The target is a copper-binding protein from Rhodobacterales.

Target sequence: MTISTRRQFLQLATGLLAAPALIRSAHAAGHVRLPVTIQNFAFAPADVELGAGDFVVFTNADGAPHTATANDGFFDSGRLNQGDSFEVRMTDAGEFTYFCQFHPNMTGVIRVT

The site lies in loops and comprises target F41, G63, A64, P65, R79, Q101, F102, H103 and P104. An 89-residue helical minibinder meets it with helices 2 and 3.

Starting design: MSAAKLKKWARLLLEDFDDVMKKFMALENTEKMRKYMDYMEEAMEKLKKLKGEERQKLLTEISIYHAKGWKELDRLEERQKKAKKKKAQ

In silico complex, binder last:
């Protein structure tokens, strides 16, 4: 079943099976693409954890425009209209707080290990 | 635009917000509601280039009203969809 059709992904996990969510993304050879949905004037999930080299993908589901803007300047999506997405690769370990420039009470944190 | 003129314009956007939105909602003019929010976004972008405490107060207030305006627009669009469905019966 899945083991015979996914042998290539399993070899990249150094002989140990990764969780299905961690290995489903084939476009980033061994790196996770973690979705964060912007909806109801909130980031969901607002607090995420991932490894260095992984990606966060913001998608705006609200009619209102939003941004995902890091407080330290590491990333800034700019204006995201409804349906727009923004991808950022988190290369450095650390804690990265961010907010929406239109609505600064909308906040989140990305924890990179 | 001068800093004083920009601040005056931003204050007018805030002061007139409720009356303008109520009027556009009564007219069902979602495009004018959206244009008003575009003006608020323009004011935010320009105010960020200034300094001072009054600038920060205006930015905070505009962000609150910008969110309010979008929530009101969403409600109006939902009502318009329901009204079209009712007329088609």
């Amino acid at each position: 079943m899945t083991i015979s059709t996914r042998r290539q992904f399993l070899q990249l996990a150094t002989g140990l099976l990764a969780a299905p969510a961690l290995i489903r993304s084939a476009h980033a050879a061994g790196h996770v693409r973690l979705p964060v949905t912007i909806q109801n004037f909130a980031f969901a999930p607002a607090d995420v954890e991932l490894g260095a080299g992984d990606f966060v993908v913001f998608t705006n589901a609200d009619g209102a425009p939003h941004t995902a803007t890091a407080n330290d300047g590491f990333f800034d999506s700019g204006r995201l209209n409804q349906g727009d997405s923004f991808e950022v690769r988190m290369t450095d370990a650390g804690e990265f707080t961010y907010f929406c420039q239109f609505h600064p009470n909308m906040t989140g944190v990305i924890r990179v290990t | 635009m001068s800093a004083a003129k920009l601040k005056k314009w931003a204050r007018l956007l805030l002061e007139d917000f409720d009356d303008v939105m109520k009027k556009f909602m009564a007219l069902e003019n979602t495009e004018k509601m959206r244009k008003y929010m575009d003006y608020m976004e323009e004011a935010m972008e320009k105010l960020k280039k200034l300094k001072g405490e009054e600038r920060q107060k205006l930015l905070t207030e505009i962000s609150i009203y910008h969110a309010k305006g979008w929530k009101e627009l969403d409600r109006l669009e939902e009502r318009q969809k329901k009204a079209k469905k009712k007329k088609a019966q």

All structures and changes in binding are computed, and none has been checked by experiment. Each design is compared with the best so far, called the working design. Mutations are always in the binder.

Design 1 combines S63E, A67G and K71P in helix 3. S63 grazes target F102, H103 and P104, while A67 and K71 rest on target F41. The variant is predicted to lose much affinity, and no reliable pose emerges. Glycine and proline may destabilize the helix, though the mutations cannot be judged separately.

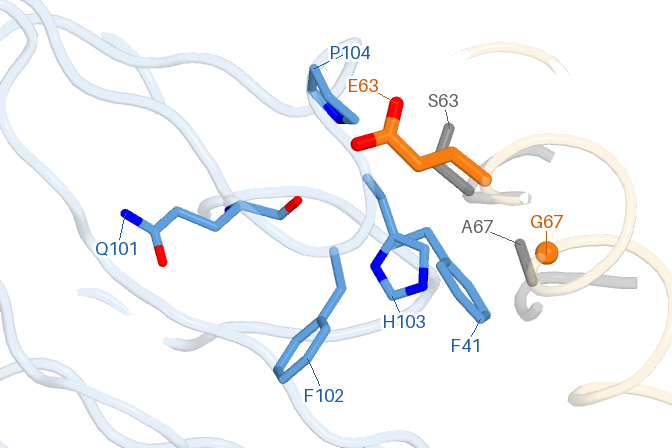
S63E and A67G, overlaid on the earlier pose near target F41 and Q101 to P104, with old side chains gray, new ones orange and target residues blue. Only one of the repeated predictions is pictured each time, with dashes for its possible hydrogen bonds; the discussion ignores those that don't recur across predictions.

Design 2 introduces D38Q, S63Q and A67Q. D38, in helix 2, lightly touches target R79, S63 borders target H103, and A67 meets target F41. Applied to the starting design, the set disfavors predicted binding and leaves the placement uncertain. Crowding by the longer glutamines or the lost charge could be responsible.

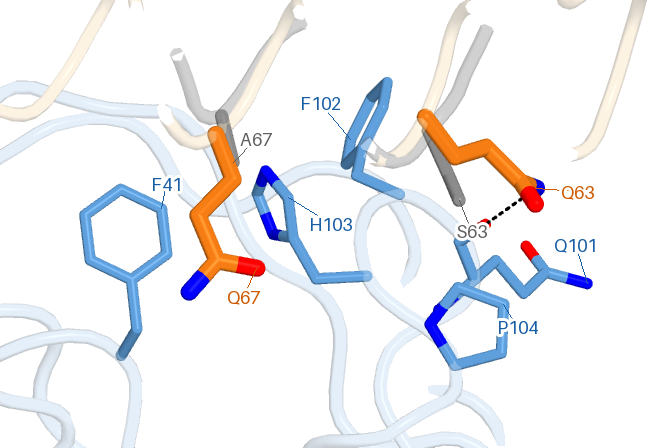
S63Q and A67Q with target F41 and Q101 to P104.

Design 3 carries E41W, K48Y and A67R. In helix 2, E41 forms a salt bridge with target R79 and contacts F102, and K48 hydrogen-bonds to target Q101. A67 lies on target F41. The combination improves predicted binding and becomes the working design. W41 spreads over target P65, H66, T67, R79 and F102, Y48 keeps the hydrogen bond and packs against Q101 and F102, and R67 stays on F41. Binder D38 now pairs with R79, and binder E45 reaches F102. Added packing may help, but no single mutation can be credited.

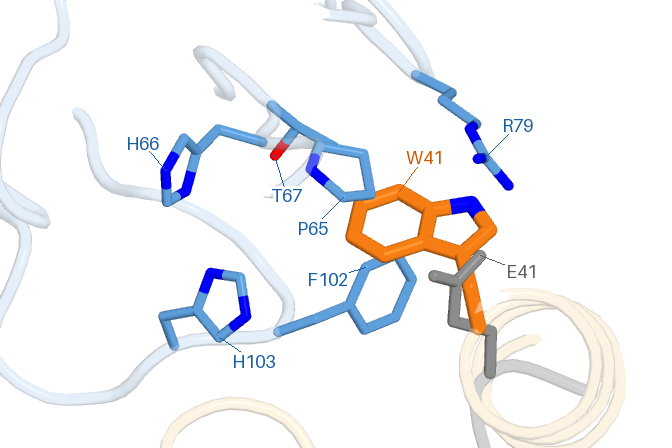
E41W with target P65, H66, T67, R79 and F102.

Design 4 tests M44F at a helix 2 residue resting on target F102. Modelled binding drops. F44 touches target Q101 and F102, but binder Y48 loses F102, suggesting that the rigid ring competes with its neighbor for space.

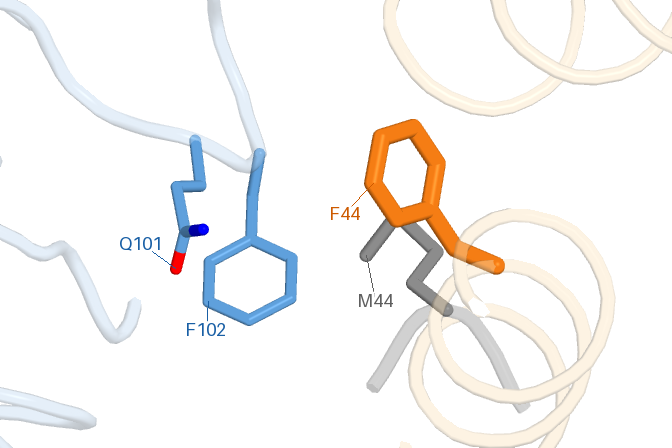
M44F with target Q101 and F102.

Design 5 combines D38R, E45R and K71N. D38 pairs with target R79, E45 contacts target F102, and K71 contacts target F41. The variant is expected to lose considerable affinity and has no dependable pose. Replacing acids with arginines near R79 plausibly causes repulsion, although K71N may contribute.

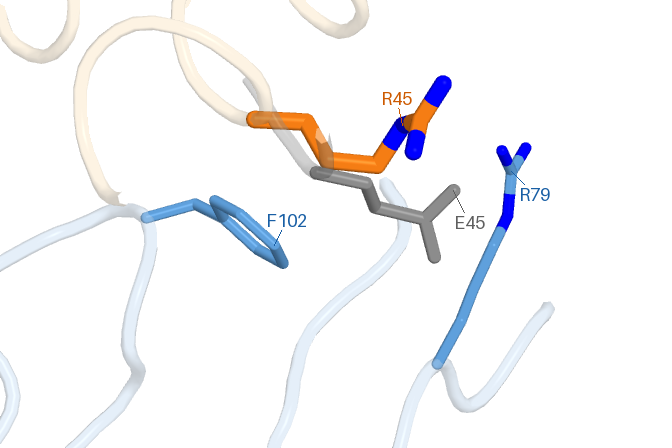
E45R with target R79 and F102.

Design 6 makes the reversion W41E, removing the ring that covers target P65, H66, T67, R79 and F102. The mutation favors computed binding and is carried forward. E41 contacts P65 and F102, and both it and binder E45 form salt bridges with R79, which D38 gives up. Binder Y48 trades target F102 for F99. Charge pairing appears to be worth more here than broad contact, and the gain in design 3 probably came despite the tryptophan.

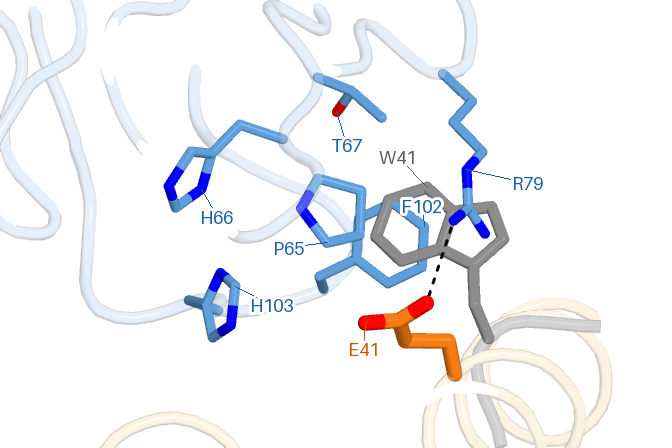
W41E with target P65, H66, T67, R79 and F102.

Design 7 examines M44L, where methionine lies against target F102. The change impairs predicted binding. Leucine still touches F102, so the contacts offer no clear explanation. Flexible, unbranched methionine may simply fit better than leucine or phenylalanine.

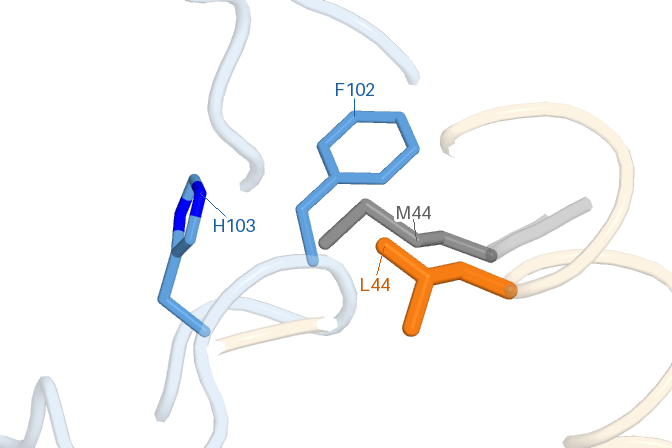
M44L with target F102 and H103.

Design 8 tests I64V at a helix 3 position without persistent target contact. Modelled binding holds about steady, and I64 is retained. Valine also stays clear of the target, consistent with the small effect.

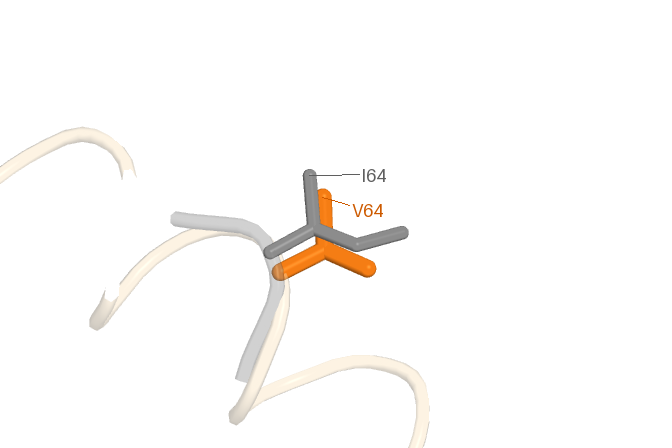
I64V, with no target residue near enough to be drawn.

Design 9 introduces H66M. Binder H66, in helix 3, rests on target P65 and hydrogen-bonds to target H103. The variant is predicted to lose much affinity and cannot be placed with confidence. Methionine lacks the ring and its hydrogen-bonding nitrogens, which may anchor this helix.

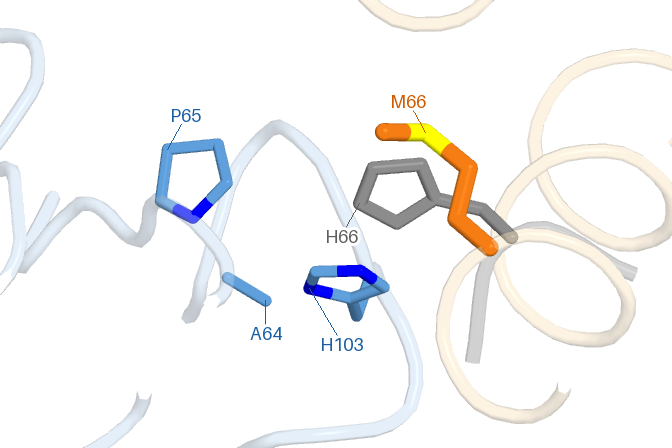
H66M overlaid on the earlier pose, with target A64, P65 and H103.

Design 10 makes R67Y, where arginine lies against target F41. The mutation disfavors predicted binding. Tyrosine also contacts F41, leaving the cause unclear. Arginine's flexibility, or the attraction of its charge to an aromatic face, might matter.

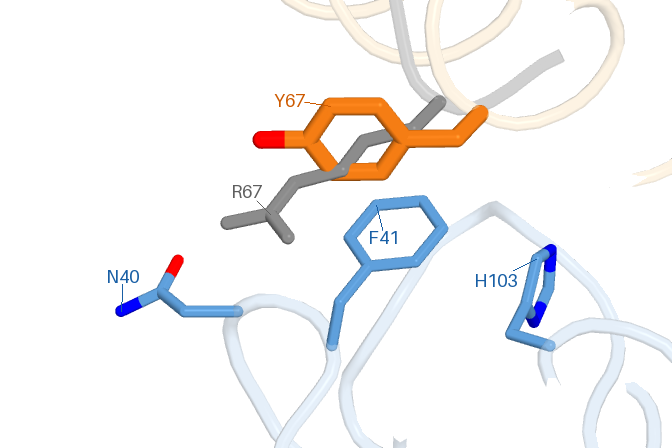
R67Y with target N40, F41 and H103.

Design 11 tests E41R. The glutamate touches target P65 and F102 and pairs with R79. Reversing its charge severely impairs computed binding, and no reliable pose remains. The likely cause is that attraction to R79 becomes repulsion.

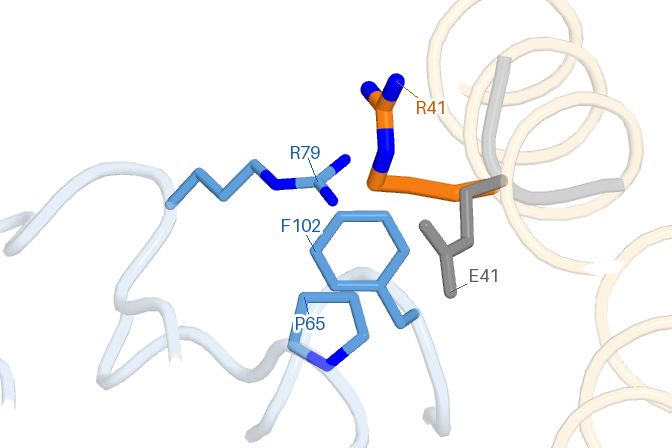
E41R overlaid on the earlier pose, with target P65, R79 and F102.

Design 12 introduces Y48M, replacing a ring set against target F99 and Q101. Modelled binding rises, and this becomes the working design. M48 packs against target Q101 and F102. A flexible nonpolar chain may settle beside F102 more readily than tyrosine, joining binder M44 on that ring.

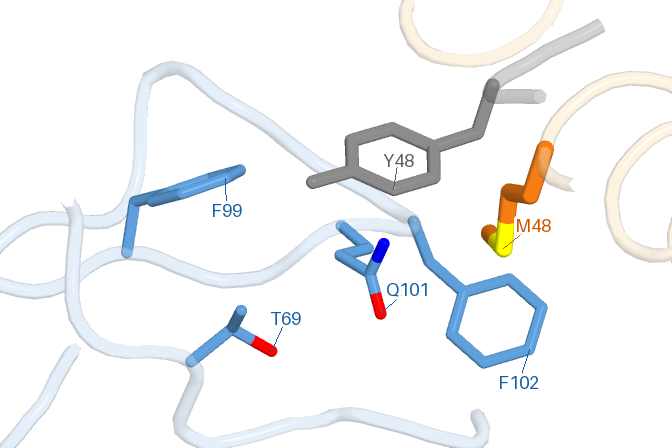
Y48M with target F99, Q101 and F102.

Design 13 makes E45N. E45 forms a salt bridge with target R79 and leans on F102. The variant is expected to lose considerable affinity, and its placement is uncertain. Asparagine is neutral and shorter, so it probably weakens both interactions.

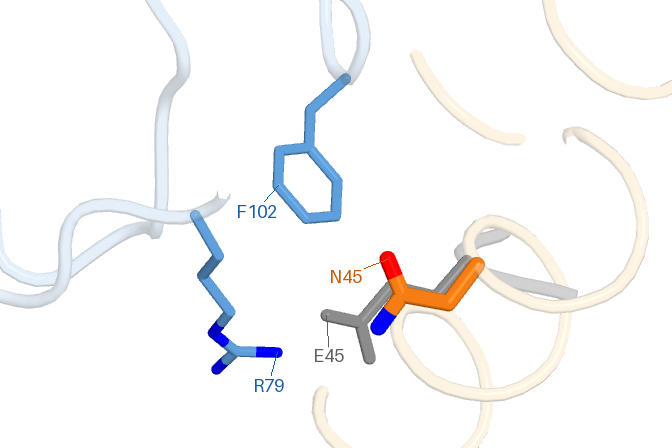
E45N overlaid on the earlier pose, with target R79 and F102.

Design 14 tests K22R in helix 1, where lysine has no lasting target contact. The mutation is roughly neutral for predicted binding and is not adopted. Arginine preserves the charge and likewise remains off the interface.

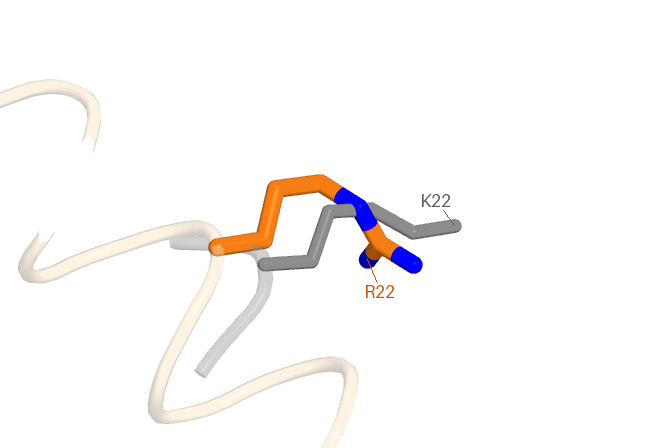
K22R, with no target residue within drawing range.

Design 15 applies M48K, restoring the starting residue where methionine meets target Q101 and F102. It greatly impairs predicted binding and yields no trustworthy pose. Although lysine hydrogen-bonds to Q101 in the starting design, nonpolar packing seems more valuable here, since both tyrosine and methionine fare better.

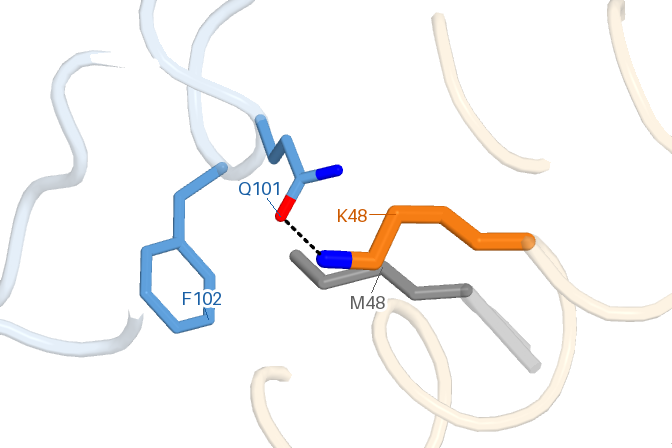
M48K with target Q101 and F102.

Design 16 introduces E31K at a helix 2 position that makes no stable target contact. Modelled binding is about unchanged, and E31 stays. Lysine makes none either, which probably explains why this charge reversal is tolerated.

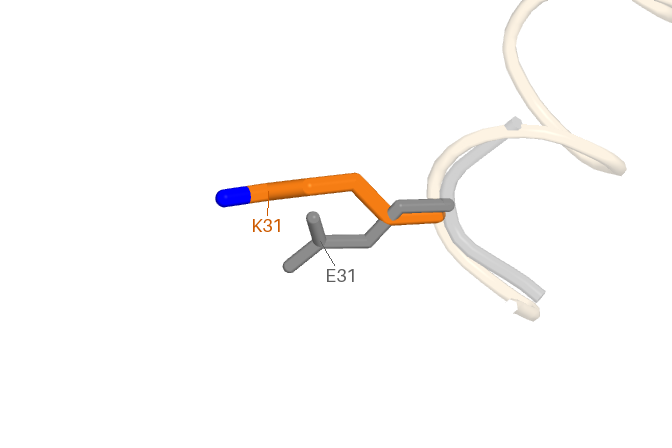
E31K, with no target residue close enough to show.

Design 17 tests E41Q. In the working design, E41 contacts target P65 and pairs with R79. The variant is predicted to lose affinity. Q41 touches P65 and F102 but forms no salt bridge, and binder H66 and W70 lose contact with P65. Because glutamine is close to glutamate in size, the result points to the charge.

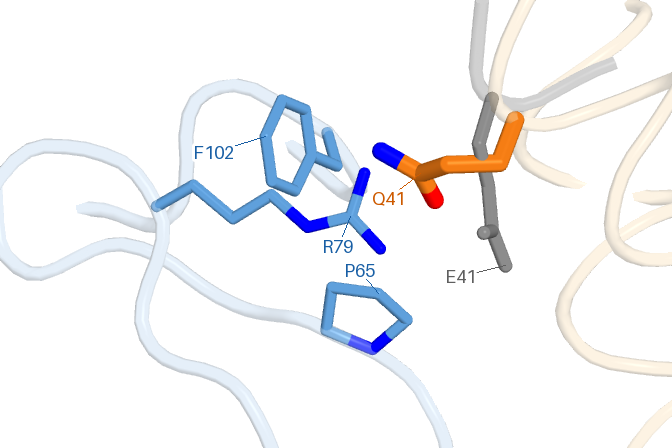
E41Q with target P65, R79 and F102.

Design 18 repeats E41R, now alongside M48, again replacing the acid that meets target P65 and R79. It strongly disfavors computed binding and gives no dependable pose. Repulsion from R79 would account for the result in both backgrounds.

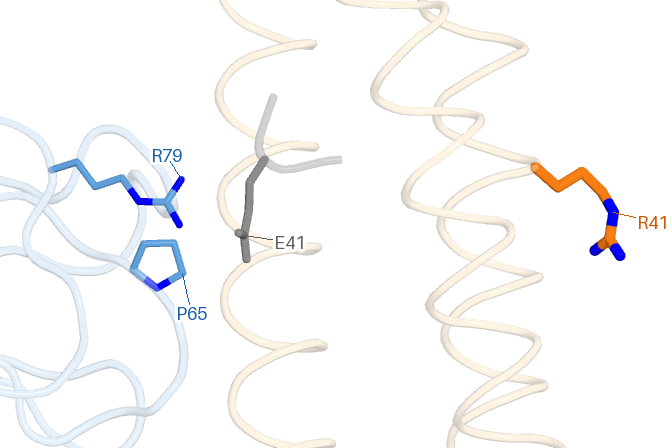
E41R overlaid on the earlier pose, with target P65 and R79.

Design 19 makes E41W alone, exchanging the same partner of target P65 and R79 for a large aromatic residue. The change markedly impairs predicted binding. W41 again covers target P65, H66, T67, R79 and F102, and binder D38 pairs with R79, but binder E45 loses its salt bridge. As design 6 suggested, the wider contact apparently cannot replace the pairing of E41 and E45 with R79.

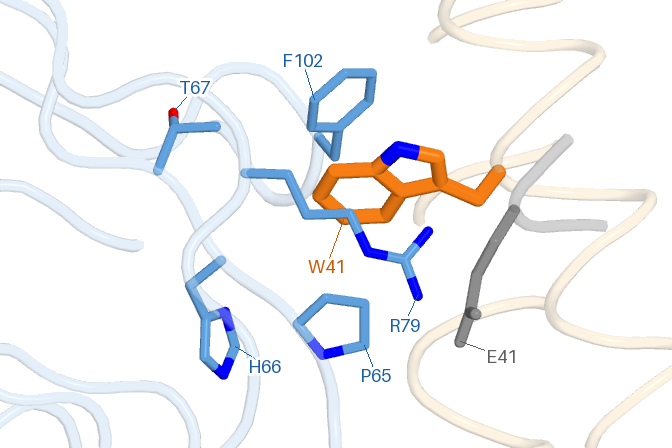
E41W with target P65, H66, T67, R79 and F102.

The best design overall is design 12, which differs from the start by K48M and A67R. It is predicted to bind far better than the starting design, and its interface is modelled with confidence.

Final design: MSAAKLKKWARLLLEDFDDVMKKFMALENTEKMRKYMDYMEEAMEKLMKLKGEERQKLLTEISIYHRKGWKELDRLEERQKKAKKKKAQ

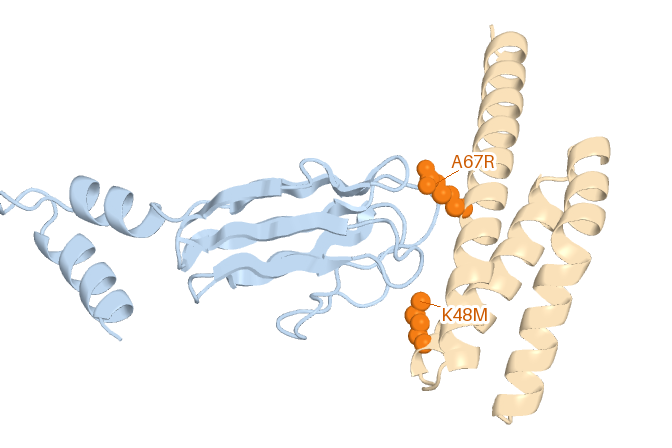
The final complex, with the target pale blue, the binder pale orange and side chains that differ from the start as orange spheres.

On helix 2, the predictions favor glutamates at binder positions 41 and 45 to pair with target R79, and methionines at 44 and 48 to pack around target F102, with M48 also reaching Q101. On helix 3, they favor histidine at 66, which rests on target P65 and hydrogen-bonds to H103, and arginine over tyrosine at 67, against target F41. Binder S63 contacts target H103, K71 contacts F41, and W70 spans F41, G63, A64 and P65, but none of these is tested individually. Binder R34 sits near the like charge of R79, with unknown effect.

The predictions argue against neutral or positive replacements for the glutamates facing R79, leucine or phenylalanine at 44, lysine at 48 and methionine at 66. Glycine and proline in helix 3 are also suspect, though tested only in combination. The mutations tried at 22, 31 and 64 matter little. Overall, the models favor complementary charge and flexible nonpolar packing over a larger side chain that merely touches more of the target.